Engineer: The target is a SiaC family regulatory phosphoprotein domain-containing protein from Bacteroidota.

Target sequence: MENINRIEAADCPKINFDKKSKIFRITGNSYPENCETIYEPIKQFIENYNINENKMLNLEFQFNLINSTSIVYIAQIIMKIAELAQKGLQVSIKWIYDLNDEELLDLGKKLSSISNLPFEYVGIEEEK

Starting minibinder: SIIDEDGSKTGTEKLGDNNYRVAVEIKDGRIEIEVTPVSDPDLSIKLVMTKGGFDIERDGSSIDFKLSRELVMALLSALEALLNQ

Modelled complex:
Amino acid sequence: MENINRIEAADCPKINFDKKSKIFRITGNSYPENCETIYEPIKQFIENYNINENKMLNLEFQFNLINSTSIVYIAQIIMKIAELAQKGLQVSIKWIYDLNDEELLDLGKKLSSISNLPFEYVGIEEEK
Amino acid sequence: SIIDEDGSKTGTEKLGDNNYRVAVEIKDGRIEIEVTPVSDPDLSIKLVMTKGGFDIERDGSSIDFKLSRELVMALLSALEALLNQ
């Protein structure tokens, strides 16, 4: 599968997939000028995920600032993951949010509800 | 924190008031939610949900359509409500 790893920038999240642990992490801010550049490779990664060779996928989402267009892509990605889960993939989703960020928590809950995938919510205390 | 497409944060939290027209269609295992700004009826966003996926379609080929955070959250809330009925 293609390497989707990406270093963090002010407006673009860090993206990492660890092939050994099967952990996908996306962390940071997401308000890029072109969301397609960031998220289409992730959509293709999920679409091409070989569930015959990999029985699990663990995802961790930790956004600080996320724009509306990025949310659309994240929703699409989560729905593709839900499709894989219905085919037998063991999926875990961790939604990490600042305890003071009720909007971000609400977003995670909406995404869990529309996908019918259980999320683990991890509230953290962010400094300044 | 959730911000608008252009990085700003706008303050409206209501949908279906005088600012937006909402149309819902459900048929053949497909849910379509179309939201149209009253101020610019040539611009619309349509959320399409099927068993196989989820898409958002923008209409407004000659105009740079900007997606607000409250519109996206409202679309997701509308979809959540429909799926839980």
């Amino acid at each position: 599968m293609e390497n989707i790893n990406r270093i963090e920038a002010a407006d673009c999240p860090k993206i990492n997939f660890d092939k050994k642990s099967k952990i996908f992490r996306i962390t940071g801010n997401s308000y890029p000028e072109n969301c397609e550049t960031i998220y289409e490779p992730i959509k293709q990664f999920i679409e091409n995920y070989n569930i015959n060779e990999n029985k699990m996928l663990n995802l961790e989402f930790q956004f600080n600032l996320i724009n509306s267009t990025s949310i659309v892509y994240i929703a699409q990605i989560i729905m593709k993951i839900a499709e894989l889960a219905q085919k037998g993939l063991q999926v875990s989703i961790k939604w990490i949010y600042d305890l003071n960020d009720e909007e971000l928590l609400d977003l995670g809950k909406k995404l869990s509800s529309i996908s019918n995938l259980p999320f683990e919510y991890v509230g953290i205390e962010e400094e300044k | 924190s959730i911000i608008d497409e252009d990085g700003s944060k706008t303050g409206t939290e209501k949908l279906g008031d005088n600012n937006y027209r909402v149309a819902v269609e459900i048929k053949d295992g497909r849910i379509e939610i179309e939201v149209t700004p009253v101020s610019d009826p040539d611009l619309s966003i349509k959320l399409v949900m099927t068993k196989g996926g989820f898409d958002i379609e923008r209409d407004g080929s000659s105009i740079d359509f900007k997606l607000s955070r409250e519109l996206v959250m409202a679309l997701l809330s509308a979809l959540e409500a429909l799926l839980n009925q």

Analyst: All structures and binding effects here are computed predictions, not measurements.

Engineer: What happens when the binder has isoleucine in place of Ser1, leucine in place of Met49 and arginine in place of Phe54?

Analyst: That mutant is predicted to bind worse. In the starting binder, Ser1 hydrogen-bonds to the target's Asn64, Ile66 and Asp101, Met49 rests on target Met79, and Phe54 covers target Ala75, Gln76 and Met79. The mutant cannot be placed reliably. A charge on that largely nonpolar patch may be costly, but the three effects cannot be separated.

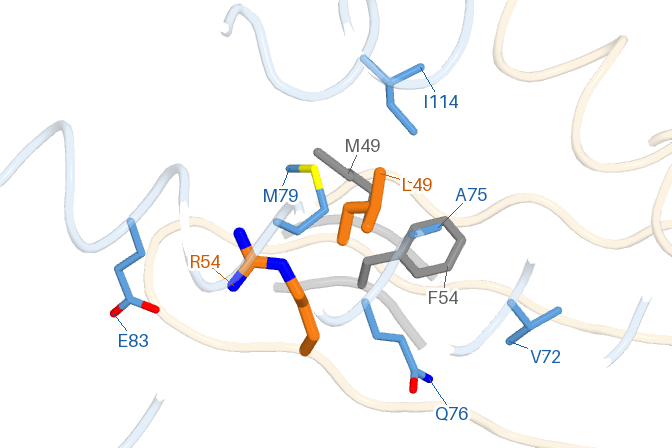
Arginine in place of Phe54 and leucine in place of Met49, overlaid on the earlier pose near target Ala75, Gln76 and Met79, with old side chains gray, new ones orange and target residues blue. Each close-up shows one of several predicted models, with close polar atoms joined by dashes; some don't hold up in repeat predictions, and the text doesn't count them.

Engineer: What about glutamate in place of Ile56?

Analyst: The modelled interaction gets much weaker. Ile56, on the binder's fifth strand, lies against target Val72, and with glutamate no dependable binding arrangement emerges. A carboxylate probably loses its water there without gaining a polar partner.

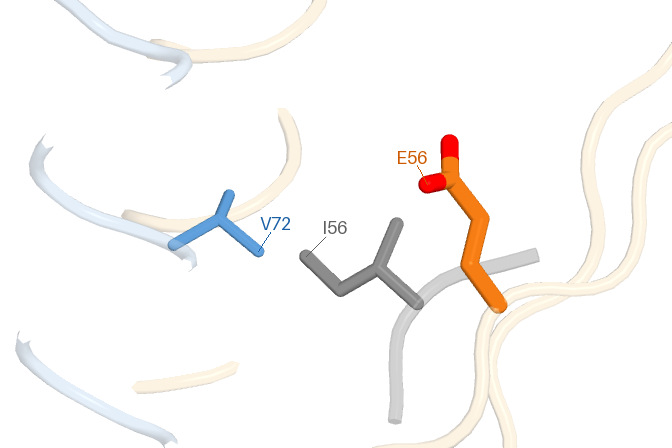
Glutamate in place of Ile56, overlaid on the earlier pose beside target Val72.

Engineer: And arginine in place of Glu80?

Analyst: It is expected to hurt badly. Glu80, on the binder's helix, touches and hydrogen-bonds to target Ser113, whereas the mutant's position is uncertain. Reversing the charge near target Lys110 plausibly adds repulsion.

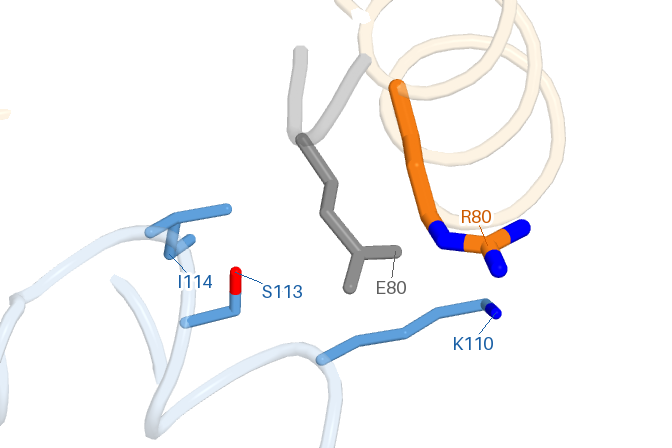
Arginine in place of Glu80, overlaid on the earlier pose near target Lys110, Ser113 and Ile114.

Engineer: How does glutamine in place of Glu5 fare?

Analyst: Predicted binding is about the same, so the starting design remains the current lead. This binder loop residue gives up hydrogen bonds to the target's Asn67, Ser68 and Thr69. The binder also shifts, and its Leu67 stops resting on target Ser68. Those contacts seem dispensable, or the shift compensates for them.

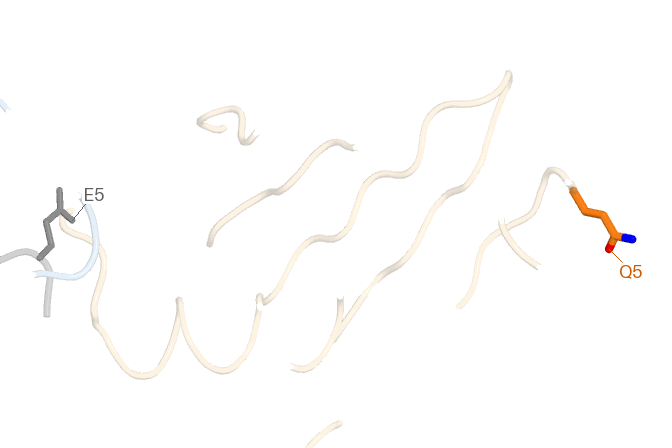
Glutamine in place of Glu5, with the old binder overlaid on the new pose and no target residue close enough to draw.

Engineer: What does tryptophan in place of Leu76 do?

Analyst: It is computed to be strongly unfavorable. Leu76 sits on the binder's helix against target Lys110, and the mutant finds no convincing fit. The much larger indole ring may not have room between the two proteins.

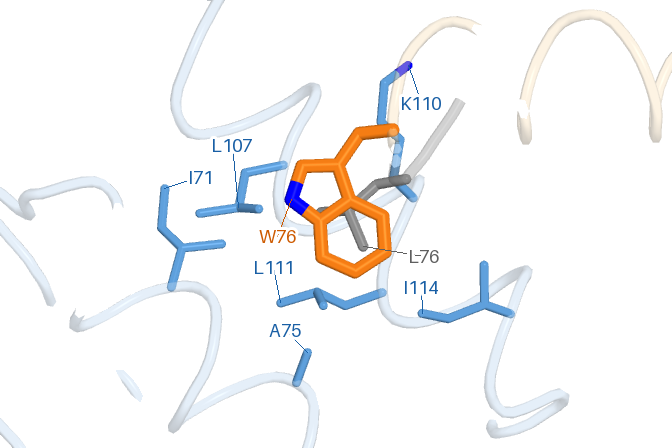
Tryptophan in place of Leu76, overlaid on the earlier pose among target Ile71, Leu107, Lys110, Leu111 and Ile114.

Engineer: Suppose we put proline in place of Asp55 and glutamine in place of Glu80?

Analyst: The pair is predicted to bind far worse. Binder Asp55 only grazes target Gln76, while Glu80 bonds to target Ser113, and the new contacts cannot be assigned. Proline could distort the fifth strand, and glutamine removes a negative charge. Either might be responsible.

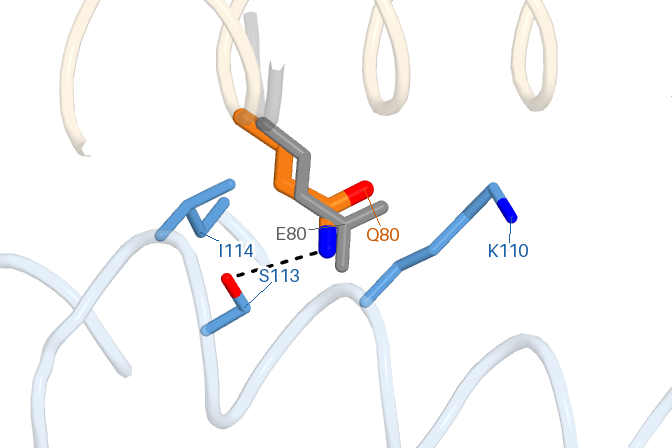
Glutamine in place of Glu80, near target Lys110, Ser113 and Ile114.

Engineer: How about alanine in place of Asp55, with asparagine in place of both Ser77 and Glu80?

Analyst: The modelled interaction gets weaker. The binder's Ser77 and Glu80 hydrogen-bond to target Lys110 and Ser113 respectively, and the mutant has no trustworthy placement. Asparagine is polar too, but may offer the wrong reach or charge, though no substitution is isolated here.

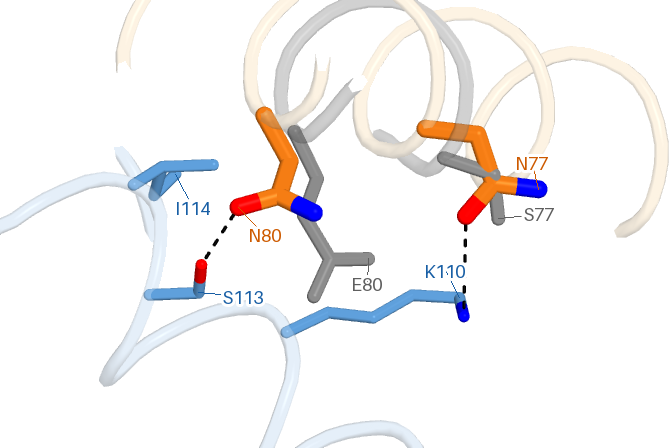
Asparagine in place of both Glu80 and Ser77, near target Lys110, Ser113 and Ile114.

Engineer: What comes of phenylalanine in place of Ile3?

Analyst: It is expected to help, and this mutant becomes the current lead. Ile3, in the binder's opening loop, lies against target Tyr31 and Asn67 and makes backbone hydrogen bonds with target Ile66 and Ser68. Phenylalanine keeps no lasting contact, the binder shifts, and its Leu67 no longer rests on target Ser68. These losses do not explain the gain.

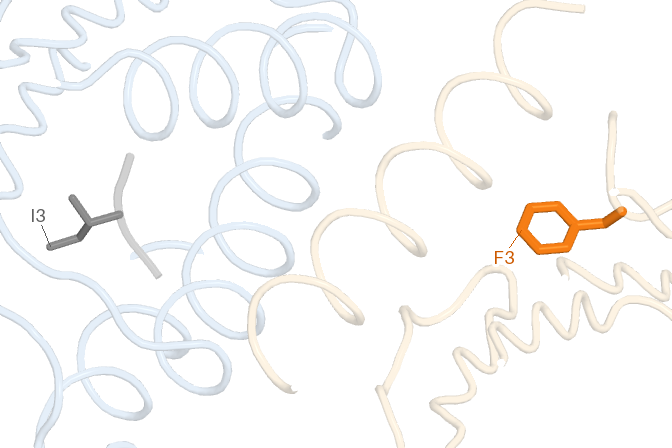
Phenylalanine in place of Ile3, with the old binder overlaid on the new pose and no target residue within drawing range.

Engineer: What about leucine in place of Gly52, tyrosine in place of Phe65 and phenylalanine in place of Asn84?

Analyst: Together they are computed to be unfavorable. The binder moves, with position 52 still only brushing target Lys80. Tyrosine loses the contact Phe65 has with target Asn67, and phenylalanine at 84 touches target Ser113 without asparagine's hydrogen bond to it. Either loss could matter.

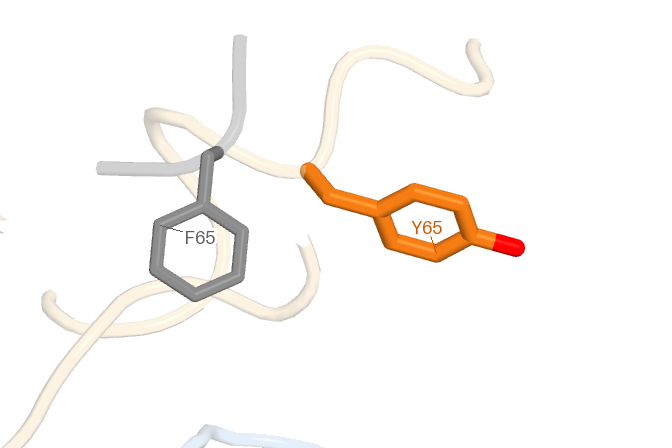
Tyrosine in place of Phe65, with the old binder overlaid on the new pose and no target residue near enough to show.

Engineer: And valine in place of Ile45?

Analyst: The modelled interaction hardly changes, and the current lead stays. Neither side chain on the binder's fourth strand holds a contact with the target, which probably explains why trimming one carbon matters so little.

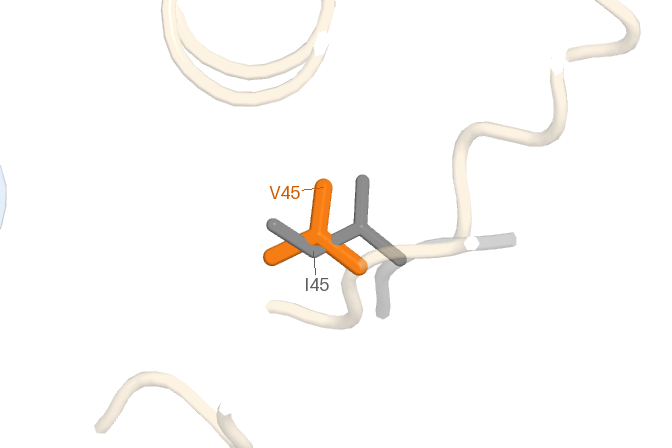
Valine in place of Ile45, with no target residue close enough to draw.

Engineer: Take phenylalanine in place of both Arg69 and Leu79, plus methionine in place of Glu80.

Analyst: That mutant is predicted to bind much worse. In the current lead, Arg69 lies on target Ile71 and forms a salt bridge with target Glu103, while Leu79 meets target Ile114. Binder Glu80 now pairs with target Lys110 as well as bonding to Ser113. The mutant has no reliable fit, perhaps because nonpolar side chains replace both charges, or because the rings crowd the interface.

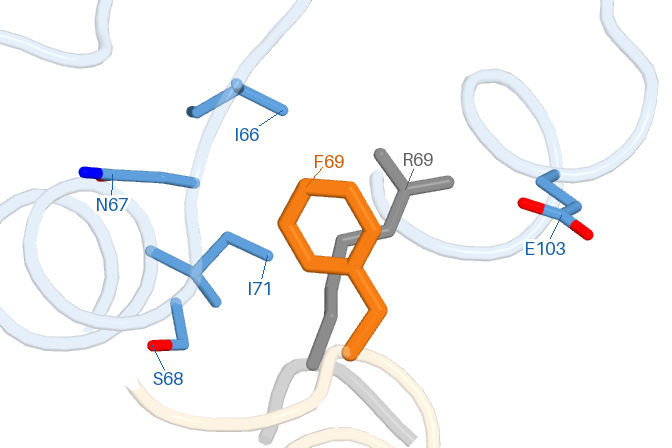
Phenylalanine in place of Arg69, overlaid on the earlier pose near target Ile66, Ile71 and Glu103.

Engineer: What follows from tyrosine in place of Phe54, isoleucine in place of Arg58 and glutamate in place of Leu76?

Analyst: They are expected to hurt greatly. Binder Phe54 covers target Ala75, Gln76 and Met79, binder Arg58 skims target Ser68, Thr69 and Val72, and binder Leu76 leans on target Lys110. Where the mutant sits is unclear. Burying a new hydroxyl or carboxylate could be costly, even with a lysine nearby.

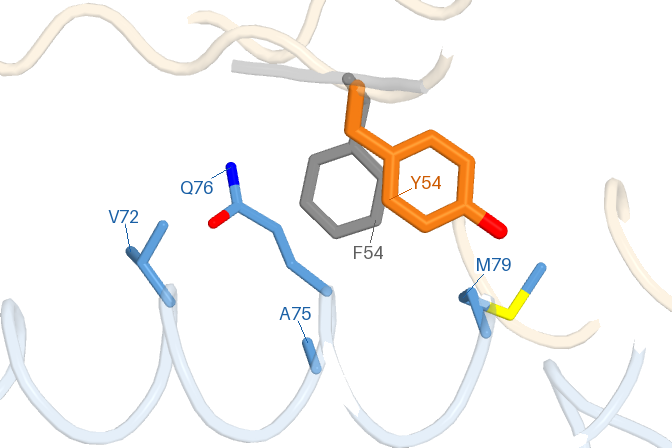
Tyrosine in place of Phe54, overlaid on the earlier pose near target Val72, Ala75, Gln76 and Met79.

Engineer: And isoleucine in place of Arg58, phenylalanine in place of the binder's Ser68 and aspartate in place of Glu80?

Analyst: This combination is computed to be unfavorable. Isoleucine just brushes target Val72, and phenylalanine hydrogen-bonds to target Ser68 through its backbone, replacing the serine's bond. Aspartate keeps the hydrogen bond to target Ser113 but loses the salt bridge to Lys110 and the packing against Ser113 and Ile114. That suggests length matters along with charge at binder position 80, although the other substitutions may contribute.

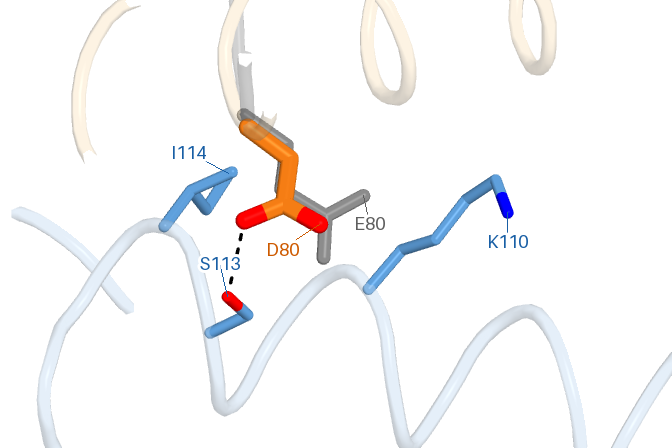
Aspartate in place of Glu80, near target Lys110, Ser113 and Ile114.

Engineer: How about methionine in place of Ile56, leucine in place of Arg58 and lysine in place of Arg69?

Analyst: The modelled interaction gets much stronger, and all three join the current lead. Methionine keeps the contact with target Val72 and gains a backbone hydrogen bond to target Gln76. Leucine, like the arginine before it, only skims the surface. Lysine stays against target Ile71 but trades the salt bridge with target Glu103 for a hydrogen bond to the backbone of target Ile66. Flexible, unbranched side chains at 56 and 69 may settle in better, but the credit belongs to the set.

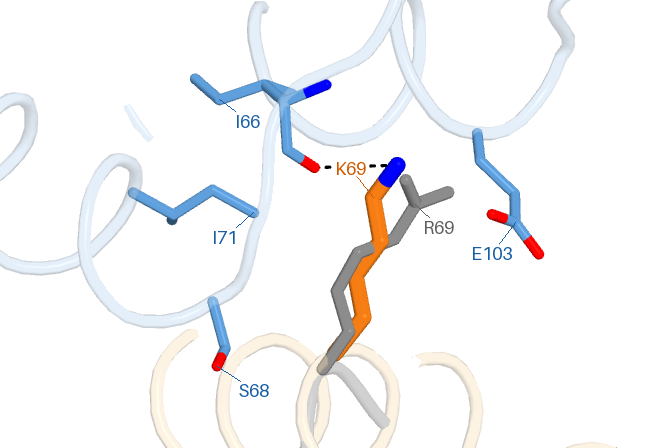
Lysine in place of Arg69, near target Ile66, Ser68, Ile71 and Glu103.

Engineer: What does threonine in place of Asp6 do?

Analyst: It is computed to be roughly neutral and is not kept. This binder loop position makes no persistent target contact with either residue.

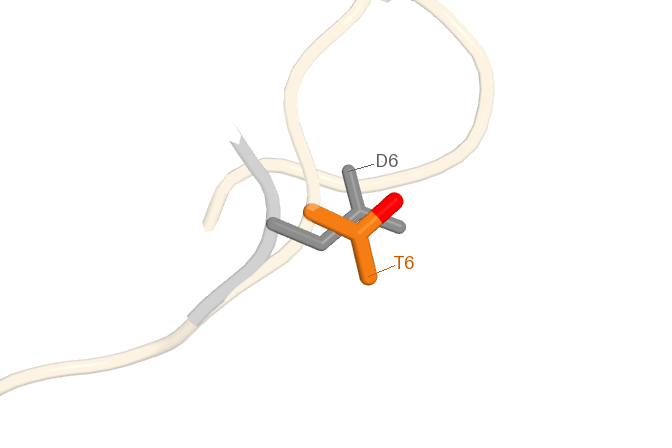
Threonine in place of Asp6, with no target residue within drawing range.

Engineer: And arginine in place of Leu15 with glutamate in place of Phe65?

Analyst: The mutant is predicted to bind better and becomes the current lead. Position 15, on the binder's first strand, has no regular target contact either way. Phe65 has none by now either, whereas glutamate nestles against target Asn67 and Ser68 and hydrogen-bonds to both the backbone and side chain of that serine. A carboxylate suits those donors and is the likelier cause, though it is not examined alone.

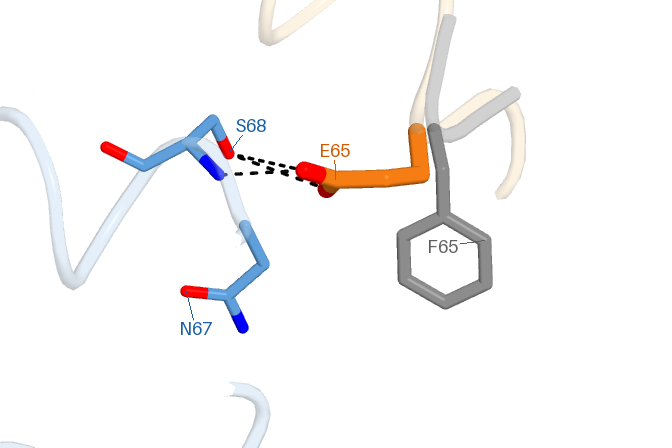
Glutamate in place of Phe65, beside target Asn67 and Ser68.

Engineer: What about threonine in place of Gly52, arginine in place of Lys66 and alanine in place of the binder's Ser68?

Analyst: Expected binding stays about level, so none is carried forward. Binder positions 52 and 68 still only graze target Glu83 and Ser68 respectively. Arginine adds a salt bridge to target Glu103 where lysine has no stable partner, and the backbone bond from binder Met56 to target Gln76, absent in the current lead, reappears. The extra contacts bring no clear benefit, perhaps because water competes for them.

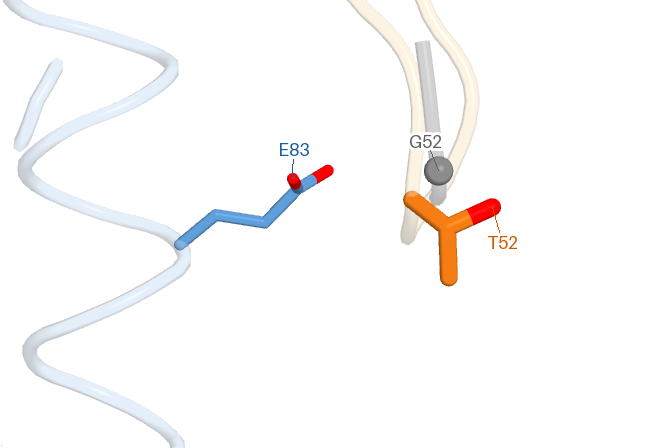
Threonine in place of Gly52, near target Glu83.

Engineer: Suppose the binder has tyrosine in place of both Met56 and Val72, and proline in place of Glu80?

Analyst: That is computed to be highly unfavorable. Binder Met56 and Val72 both touch the target's Val72, and the binder's valine also meets target Ser68 and Ile71. No credible complex emerges for the mutant. Two large rings may overfill that space, while proline cannot reproduce glutamate's bonds to target Lys110 and Ser113 and may kink the helix.

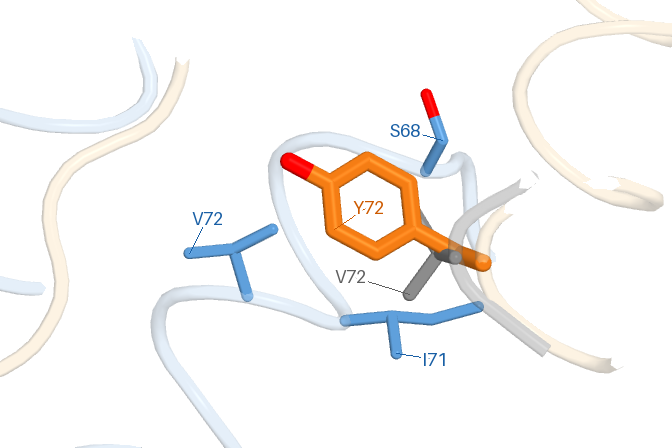
Tyrosine in place of binder Val72, overlaid on the earlier pose near target Ser68, Ile71 and Val72.

Engineer: And glutamate in place of Ala81?

Analyst: Predicted binding is essentially unchanged, so alanine stays. Although next to Glu80 on the binder's helix, this position has no sustained target contact with either side chain.

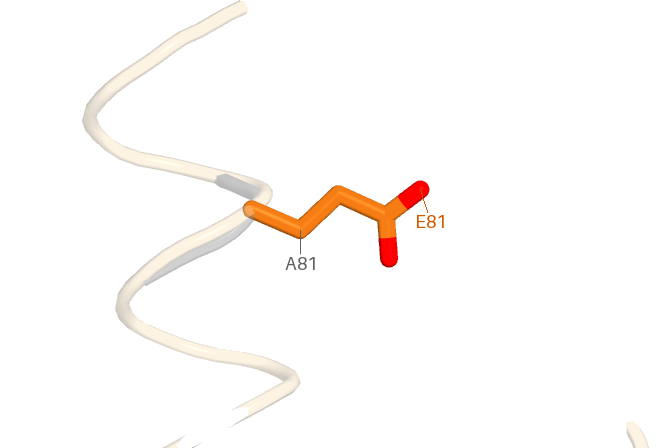
Glutamate in place of Ala81, with no target residue near enough to show.

Engineer: Which design comes out best overall?

Analyst: The one with phenylalanine in place of Ile3, arginine in place of Leu15, methionine in place of Ile56, leucine in place of Arg58, glutamate in place of Phe65 and lysine in place of Arg69. It is predicted to bind far better than the start, with a confidently modelled interface.

Its sequence: SIFDEDGSKTGTEKRGDNNYRVAVEIKDGRIEIEVTPVSDPDLSIKLVMTKGGFDMELDGSSIDEKLSKELVMALLSALEALLNQ

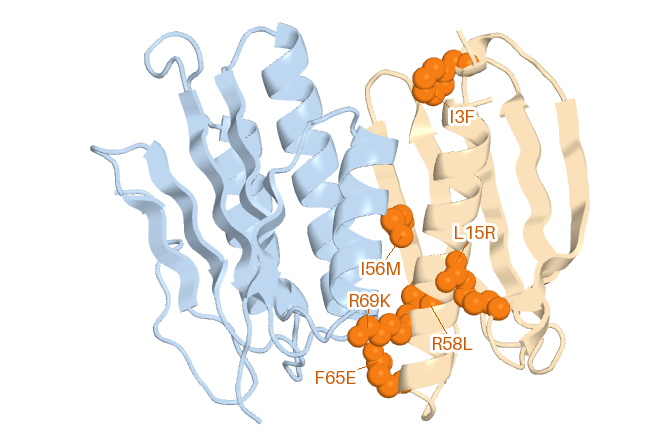
The whole final complex, with the target pale blue, the binder pale orange and side chains that differ from the start as orange spheres.

Engineer: So what does this target want from a binder?

Analyst: The predictions favor a nonpolar center with polar contacts at either end. On the binder's fifth strand, that means phenylalanine at 54 over target Ala75, Gln76 and Met79, and an aliphatic side chain such as methionine at 56 against target Val72. On the binder's helix, Val72 meets target Ser68, Ile71 and Val72, Met73 meets target Asp106 and Leu107, and Leu79 and Leu83 meet target Ile114.

At one end of that helix, the favored design has Glu65 bonding to target Ser68 and Lys69 to the backbone of target Ile66. At the other, binder Glu80 reaches target Lys110 and Ser113, with binder Asn84 also bonding to that serine. Every mutant replacing Glu80 is predicted to bind worse, though only arginine is examined alone.

The clearest things to avoid, according to the predictions, are a negative charge at binder position 56, a positive one at 80 and tryptophan's bulk at 76. New aromatic rings or prolines within the interface also look unfavorable, but that evidence comes from combined substitutions.